A glutamate projects from a helix of the target, a cystatin domain-containing protein from Daphnia, with a lysine one turn away. An antibody Fv is set against this helix and the loops and strands beside it. All structures and outcomes here are computed predictions, plausible but untested by experiment.

Target: MTGGISDNDEPATAEVQTLVEQVKDQITGKMNGTFEVFEAITFRSQVVAGRNYFVKIHVGNDKCIHARIYKNLQREVSVHSIQEDKTREDPITYF

Starting design: VH: QVQLQESGPGLVKPSQTLSLTCTVSAYSITGVYAWNWIRQHPGKGLEWIGYIFSSGTTIYNPSLKSRVTISRDTSKNQFSLKLSSVTAADTAVYYCARLDLDRGLDSWGQGTTLTVSS VL: DIQMTQSPSSLSASVGDRVTITCRASQNIERYLAWYQQKPGKVPKPLIYSASNLQSGVPSRFSGSGSGTDFTLTISSLQPEDVATYFCHQNYMFPLTFGAGTKLELK

Modelled complex:
């Protein structure tokens, strides 16, 4: 177990999809691309002063990315980092 | 106060494509809400068709996904529904609505009736 | 898909009665449950969000309760203008789904 990240992948909810959509431009800007398919699949989370979300996002053609998204106590949302070139089967890890 | 208004043909023949437009006023569709299409069959409940978010991402009901396209025209502050290959089962009142995930579907258009008939 | 089952499908009640309508989700939706009122020939109107929070402008005789899978809408003292069909709606997971409705009539 990595320090404080949840132990299991959870199915993405409408709330998680909304977080992903709120920061989609930040994510795609870090990737220098545009994506028509942008669907959250699973996630893990970590309680901090707010919450970190580690989200597996399907970006089409059976390709995924993992995005670390931070939601602070004032409900402001930002992208910390992205791991590209993931599959649906790649585990979500701390990053 | 945001206002939504549906527009479209009212009558469509089987196998054709339904095209509806929702015009939004007093709030930009590029804001943080999701913009939904919902339909209500005669004497029955409500069915969520899908939405488009300000990012351009669409999510569709899997039951309709093969026939549905939702799109937007930000210059006109409009979003649209296309439903292909319609049948009599698609006869319904079609609503556009704004979704806030905290507060739900907080603003609805007045609805437009679509009849599919030969 | 999360199925939303409402009961009863219809009921009749008198002015002043306490009315209870239930909604059950086929799986845990936490508190991501809303209630809507639809009068004949009208669009649905928001009543309750997050299971128990009253929408602005909704009379205090309306209340909601529940979490997880079992939810209740209560009208503490029925008024004539409350004749409507009531729908529950989950916004926890896609596809977003509605209950089939409960039609409320006056005796």
């Amino acid at each position: 177990m990595t320090g404080g990240i949840s132990d299991n992948d959870e199915p993405a909810t409408a709330e998680v999809q909304t977080l992903v959509e709120q920061v989609k431009d930040q994510i795609t800007g870090k990737m220098n691309g545009t994506f028509e398919v942008f669907e959250a699949i699973t996630f893990r989370s970590q309680v901090v002063a707010g919450r970190n979300y580690f989200v597996k996002i399907h970006v089409g053609n059976d390709k995924c990315i993992h995005a670390r998204i931070y939601k602070n106590l004032q409900r402001e949302v930002s992208v910390h980092s992205i791991q590209e070139d993931k599959t649906r089967e790649d585990p979500i890890t701390y990053f | 106060q945001v206002q939504l208004q549906e527009s479209g043909p009212g009558l469509v023949k089987p196998s054709q494509t339904l095209s509806l437009t929702c015009t939004v006023s007093a709030y930009s569709i590029t804001g943080v809400y999701a913009w939904n299409w919902i339909r209500q069959h005669p004497g029955k409940g409500l069915e969520w068709i899908g939405y488009i978010f300000s990012s351009g991402t669409t999510i569709y009901n899997p039951s309709l996904k093969s026939r549905v396209t939702i799109s937007r025209d930000t210059s006109k502050n409009q979003f649209s529904l296309k439903l292909s290959s319609v049948t009599a089962a698609d006869t319904a009142v079609y609503y556009c609505a704004r979704l806030d995930l905290d507060r739900g579907l907080d603003s609805w258009g007045q609805g437009t009736t679509l009849t599919v008939s030969s | 898909d999360i199925q939303m089952t409402q009961s009863p499908s219809s009921l009749s009640a008198s002015v002043g009665d306490r009315v209870t309508i239930t909604c059950r989700a086929s799986q845990n939706i936490e508190r991501y449950l809303a209630w809507y009122q639809q009068k004949p020939g009208k669009v649905p109107k928001p009543l309750i969000y997050s299971a128990s929070n009253l929408q602005s402008g909704v009379p205090s005789r309306f209340s909601g309760s529940g979490s997880g899978t079992d939810f209740t809408l209560t009208i503490s003292s029925l008024q004539p203008e409350d004749v409507a069909t009531y729908f529950c709606h989950q916004n926890y997971m896609f596809p977003l789904t509605f209950g089939a409705g409960t039609k409320l009539e006056l005796k």

Numbering runs sequentially along each chain. Binder residues are marked VH or VL, and all others are the target's. At the outset, CDR-H2 faces Q17, E21 and K24, CDR-H3 meets A14, E15, T18 and R75, and CDR-L3 spans P11 to Q17. The starting design is the first running best.

## Trial 1

Is the variant with VH F53N, S55N and T57G predicted to outperform the running best?

Result: No, it falls far short. VH F53 lay against E21, as did VH T57, which also hydrogen-bonded to K24. Removing both the ring and the hydroxyl plausibly strips CDR-H2 of its grip, though the variant cannot be placed reliably.

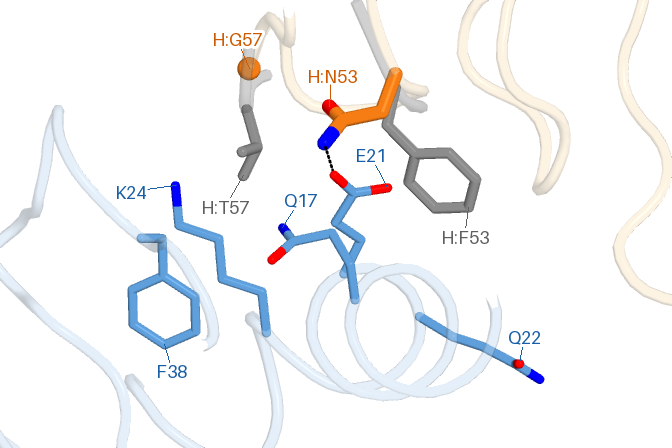
VH T57G and F53N near E21 and K24, with old side chains gray, new ones orange and target residues blue. Throughout, dashed lines are the polar contacts of just the one model drawn; the discussion ignores those that don't recur across predictions.

## Trial 2

With VH Y51F and VL F94Y, does predicted affinity rise or fall?

Result: It falls steeply. VH Y51, which grazed Q17, loses a hydroxyl, while VL F94, resting on A14 and Q17, gains one. The new binding position is uncertain, and the contacts do not explain the drop.

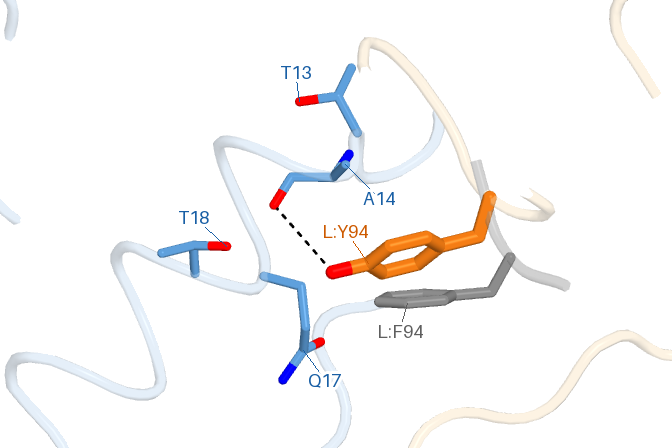
VL F94Y near A14 and Q17.

## Trial 3

Would VH L101H and D102E with VL Y32S be expected to raise or lower binding?

Result: Raise it, most likely, and all three are kept. VH H101 contacts E15, where leucine also covered A14 and T18. VH E102 preserves the salt bridge to R75, and VL S32 gives up a hydrogen bond to E15. Elsewhere, VH T57 gains contact with F38 and VH I59 with E39, so the benefit may come from a reseated CDR-H2.

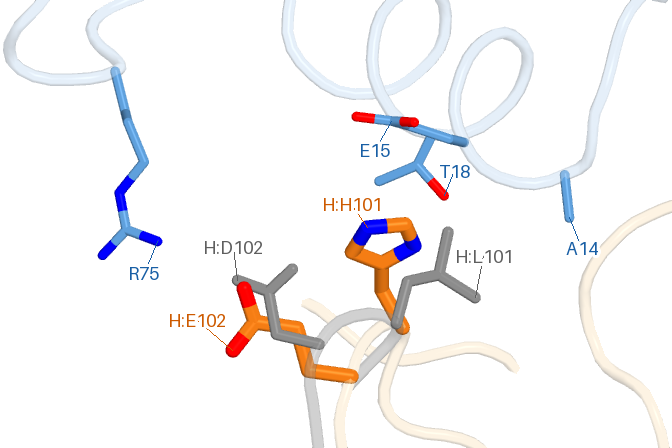
VH L101H and D102E with A14, E15, T18 and R75.

## Trial 4

Is the interaction likely to be reinforced by VH S55D and T57R with VL Y92R?

Result: No, it is likely badly undermined, and no dependable placement emerges. VH S55 and T57 both hydrogen-bonded to E21, which aspartate may repel and arginine may crowd. VL Y92 also loses the ring that lay on T13.

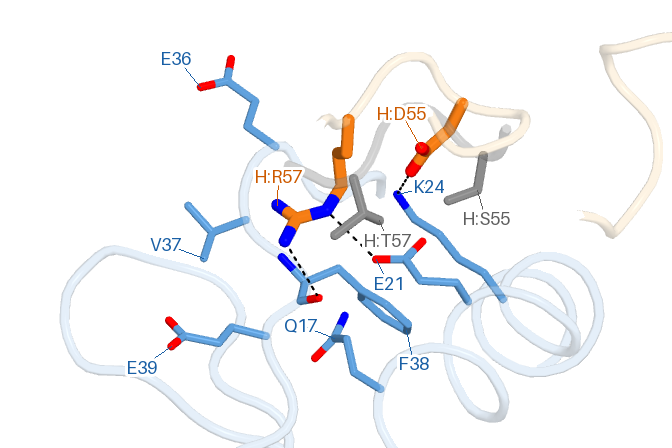
VH T57R and S55D near E21, K24 and F38.

## Trial 5

If we make VH S55G and VL N91D, do we lose predicted affinity?

Result: Yes, it falls. VH G55 cannot keep serine's hydrogen bond to E21 and only brushes K24. VL D91 skims A14 as asparagine did, but adds negative charge facing an acidic helix. Either could be costly.

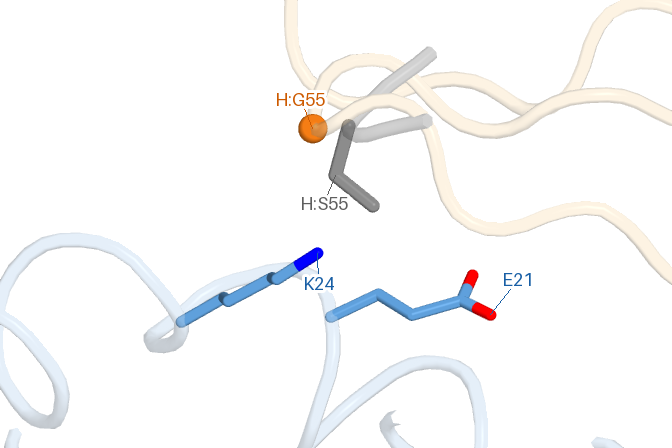
VH S55G beside E21 and K24.

## Trial 6

What happens to binding with VH G56H, T57K and I59H?

Result: It likely goes far down, and the complex becomes uncertain. VH G56 sat near E36, VH T57 bridged E21 and K24, and VH I59 leaned on E39. The larger replacements may not fit so close to the target.

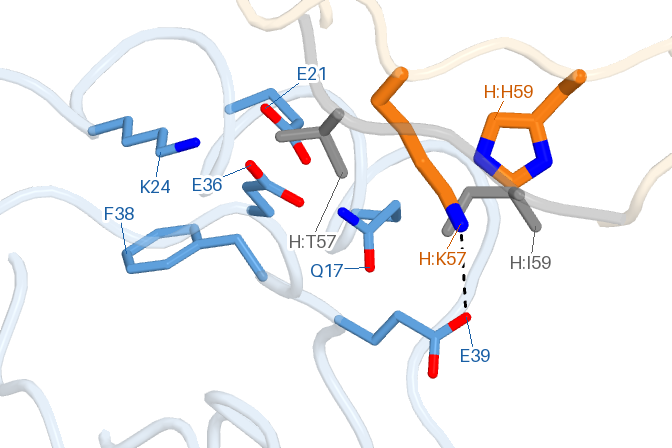
VH T57K and I59H near E21, K24, F38 and E39.

## Trial 7

Is VL F94Y alone predicted to outperform the running best?

Result: Yes, and it is carried forward. Tyrosine keeps the ring against A14 and Q17, while VH F53 gains contact with Q17. The hydroxyl may suit these polar surroundings, though it shows no hydrogen bond to the target. This casts suspicion on VH Y51F in trial 2, although the background has since changed.

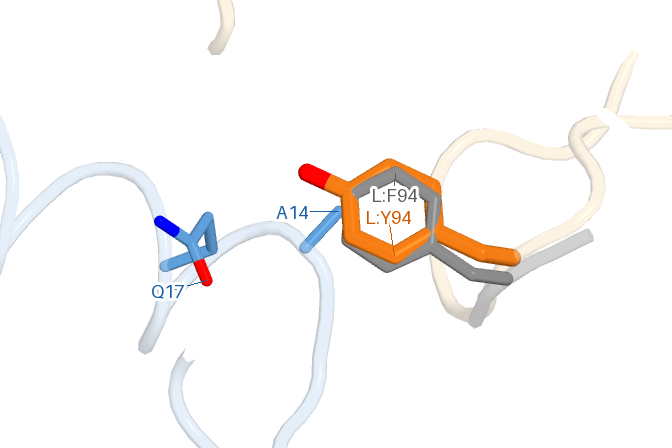
VL F94Y against A14 and Q17.

## Trial 8

Does the VH H101F variant gain or lose predicted affinity?

Result: It loses affinity. Histidine now touches both E15 and T18, whereas phenylalanine keeps only T18. A smaller, polar ring probably suits the neighboring glutamate better.

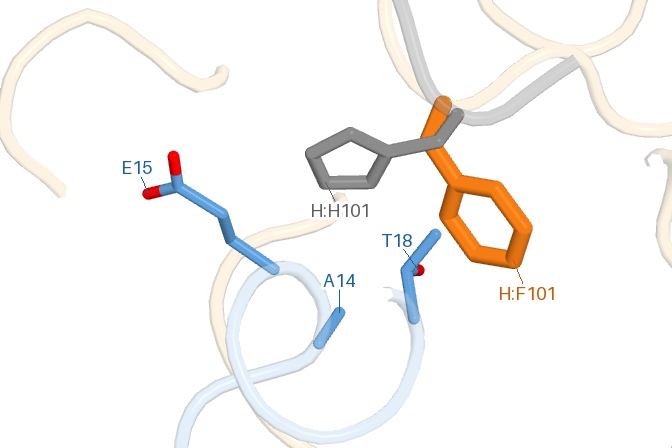
VH H101F with A14, E15 and T18.

## Trial 9

Would VH F53Y be expected to raise or lower binding?

Result: Lower it, most likely. Phenylalanine spans Q17 and E21, but tyrosine holds only E21. The added hydroxyl may nudge the ring out of place.

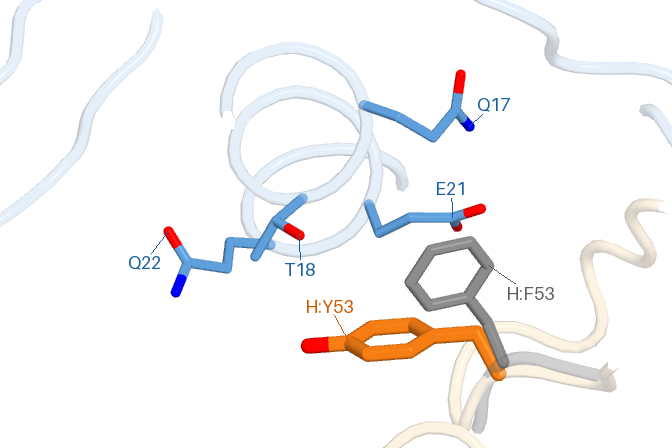
VH F53Y near Q17 and E21.

## Trial 10

Are VH T58A and VL M93F likely to reinforce the interaction?

Result: Yes, they likely do, and both join the running best. VL F93 covers P11 and T13, where methionine was by now reaching only P11, and aromatic rings stack well on proline. VH A58 brushes E39, where threonine had no lasting contact. VH V32 also meets Q22, and VH S55 adds a hydrogen bond to K24. The two edits cannot be credited separately.

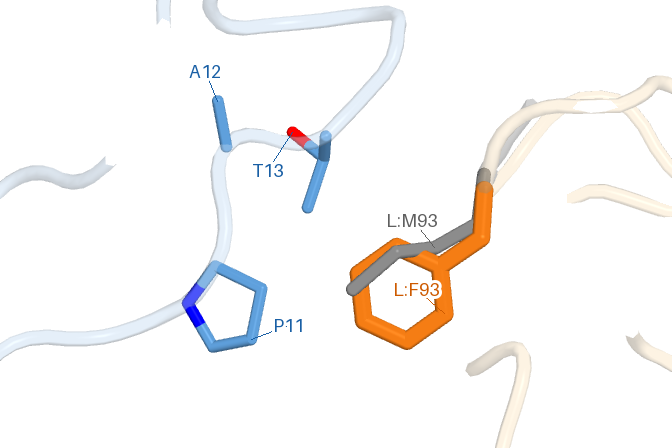
VL M93F beside P11, A12 and T13.

## Trial 11

If we make VH S55R with VL N91Q and Y92V, do we lose predicted affinity?

Result: Yes, a great deal. VH R55 forms a salt bridge with D25 and hydrogen-bonds to K24 through the backbone, but drops the bond to E21. VH V32 leaves Q22, while VL Q91 and V92 retain their predecessors' contacts. The new salt bridge apparently cannot make up for what is lost.

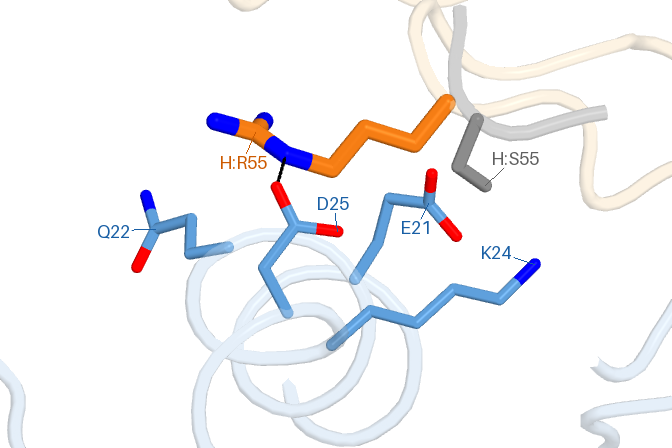
VH S55R with E21, K24 and D25.

## Trial 12

What happens to binding with VH F53S and G56N plus VL Y92F?

Result: It likely drops sharply, with no trustworthy placement. Serine cannot cover Q17 and E21 as VH F53 did, which may be the main cost. VH N56 also adds bulk near E36, and VL F92 removes a hydroxyl near T13.

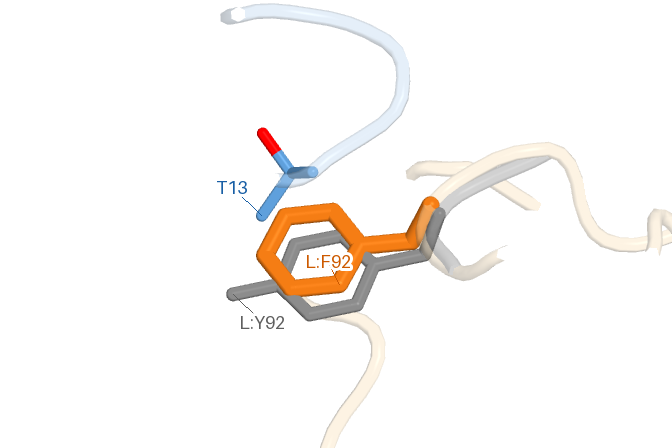
VL Y92F near T13, with the variant laid onto the earlier design's pose.

## Trial 13

Is the variant with VH F53Y and T57K plus VL Y92I predicted to outperform the running best?

Result: No, it does far worse and cannot be positioned reliably. VH F53Y was already unfavorable alone. Lysine lacks the hydroxyl with which VH T57 linked E21 and K24, and VL I92 removes the ring over T13, either of which may deepen the loss.

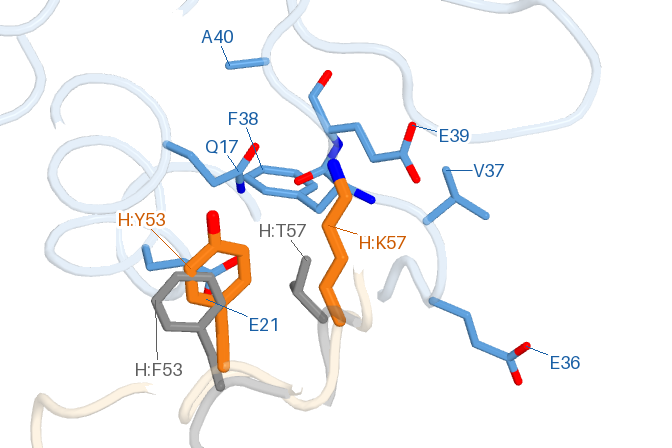
VH T57K and F53Y near Q17, E21 and F38, with the variant laid onto the earlier design's pose.

## Trial 14

With VH F53H, does predicted affinity rise or fall?

Result: It falls heavily, and this one edit leaves the binding position in doubt. Together with VH F53Y, it suggests that the surface of Q17 and E21 prefers a wholly nonpolar ring, despite their polar tips.

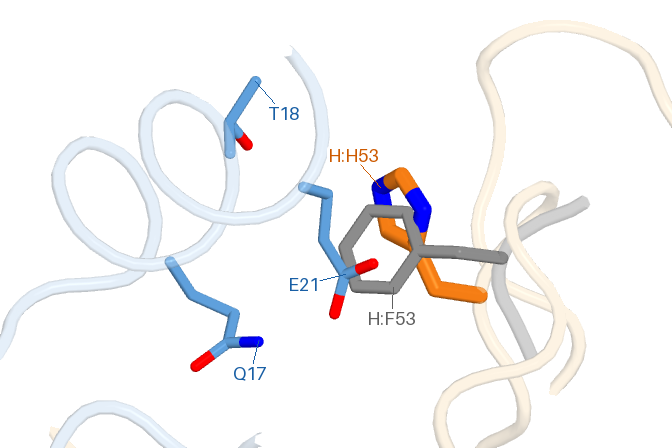
VH F53H near Q17, T18 and E21.

## Trial 15

Would VH Y51L and VL F93V be expected to raise or lower binding?

Result: Lower it, most likely. VL V93 seems too short for P11 and merely skims T13 and A14, while VH L51 loses a faint touch on A14. VH contacts with Q22 and F38 also go, as does the hydrogen bond from VH S55 to K24.

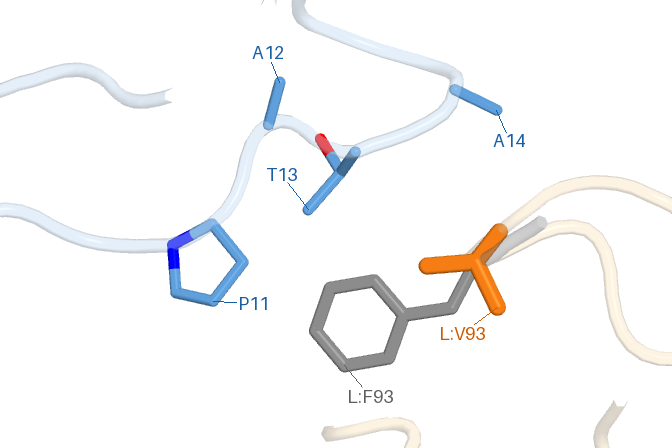
VL F93V near P11, T13 and A14.

## Trial 16

Is the interaction likely to be reinforced by VH Y51H and VL Y92V?

Result: No, it is likely weakened. VH H51 still grazes A14, and VL V92 stays on T13 but loses the backbone hydrogen bond to A14. CDR-H2 gains hydrogen bonds to E21 and the F38 backbone, yet VH T57 releases E21 and VH S55 loses its bond to K24. The original network appears preferable.

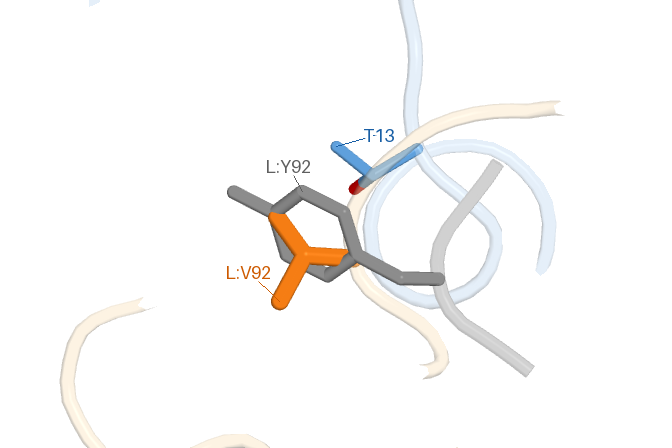
VL Y92V beside T13.

## Trial 17

If we make VH I59Y and VL Y92L, do we lose predicted affinity?

Result: Yes, substantially. VH Y59 hydrogen-bonds to Q17 but leaves E39, and VL L92 moves from T13 to E15 while keeping the backbone bond to A14. Despite new contacts with Q22 and the F38 backbone, VH T57 again releases E21 and VH S55 loses its bond to K24. VL E30 also comes close to E15, a likely repulsion.

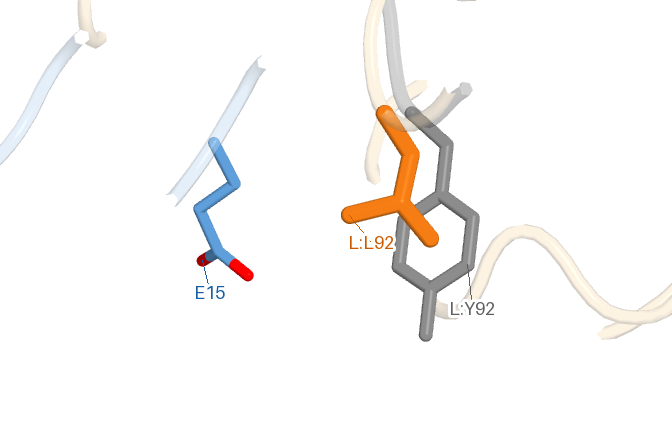
VL Y92L near E15, with the old binder laid onto the new pose.

## The resulting design

The overall best comes from trial 10 and carries VH T58A, L101H and D102E with VL Y32S, M93F and F94Y. It is predicted to bind far better than the start, with moderate confidence in the interface. The earlier salt bridge to R75 is not among its final contacts.

Final design: VH: QVQLQESGPGLVKPSQTLSLTCTVSAYSITGVYAWNWIRQHPGKGLEWIGYIFSSGTAIYNPSLKSRVTISRDTSKNQFSLKLSSVTAADTAVYYCARLDHERGLDSWGQGTTLTVSS VL: DIQMTQSPSSLSASVGDRVTITCRASQNIERSLAWYQQKPGKVPKPLIYSASNLQSGVPSRFSGSGSGTDFTLTISSLQPEDVATYFCHQNYFYPLTFGAGTKLELK

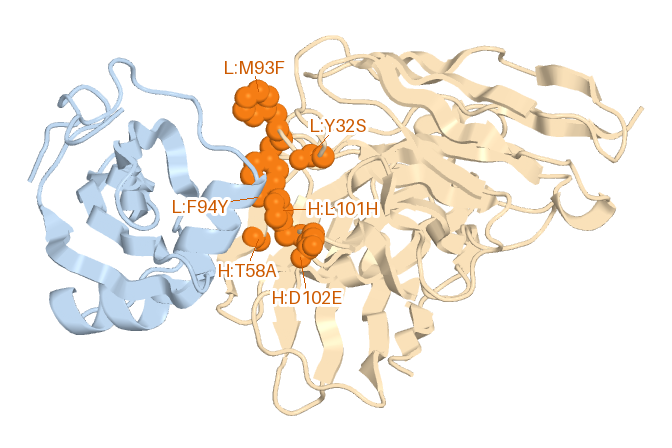
The final complex, target pale blue and binder pale orange, with side chains that differ from the start as orange spheres.

## What this target wants

The predictions favor a nonpolar ring at VH 53 over Q17 and E21, and small hydroxyl side chains at VH 55 and 57 bridging E21 and K24. Further along the site, they favor histidine over phenylalanine at VH 101 beside E15, and tyrosine at VL 94 against A14 and Q17. Evidence from combined edits also supports VH Y51, VH I59, and aromatic cover for P11 and T13 from VL Y92 and F93.

They disfavor polar replacements for VH F53, bulky or charged residues at VH 55 to 57, and new contacts gained at the expense of the network around E21 and K24.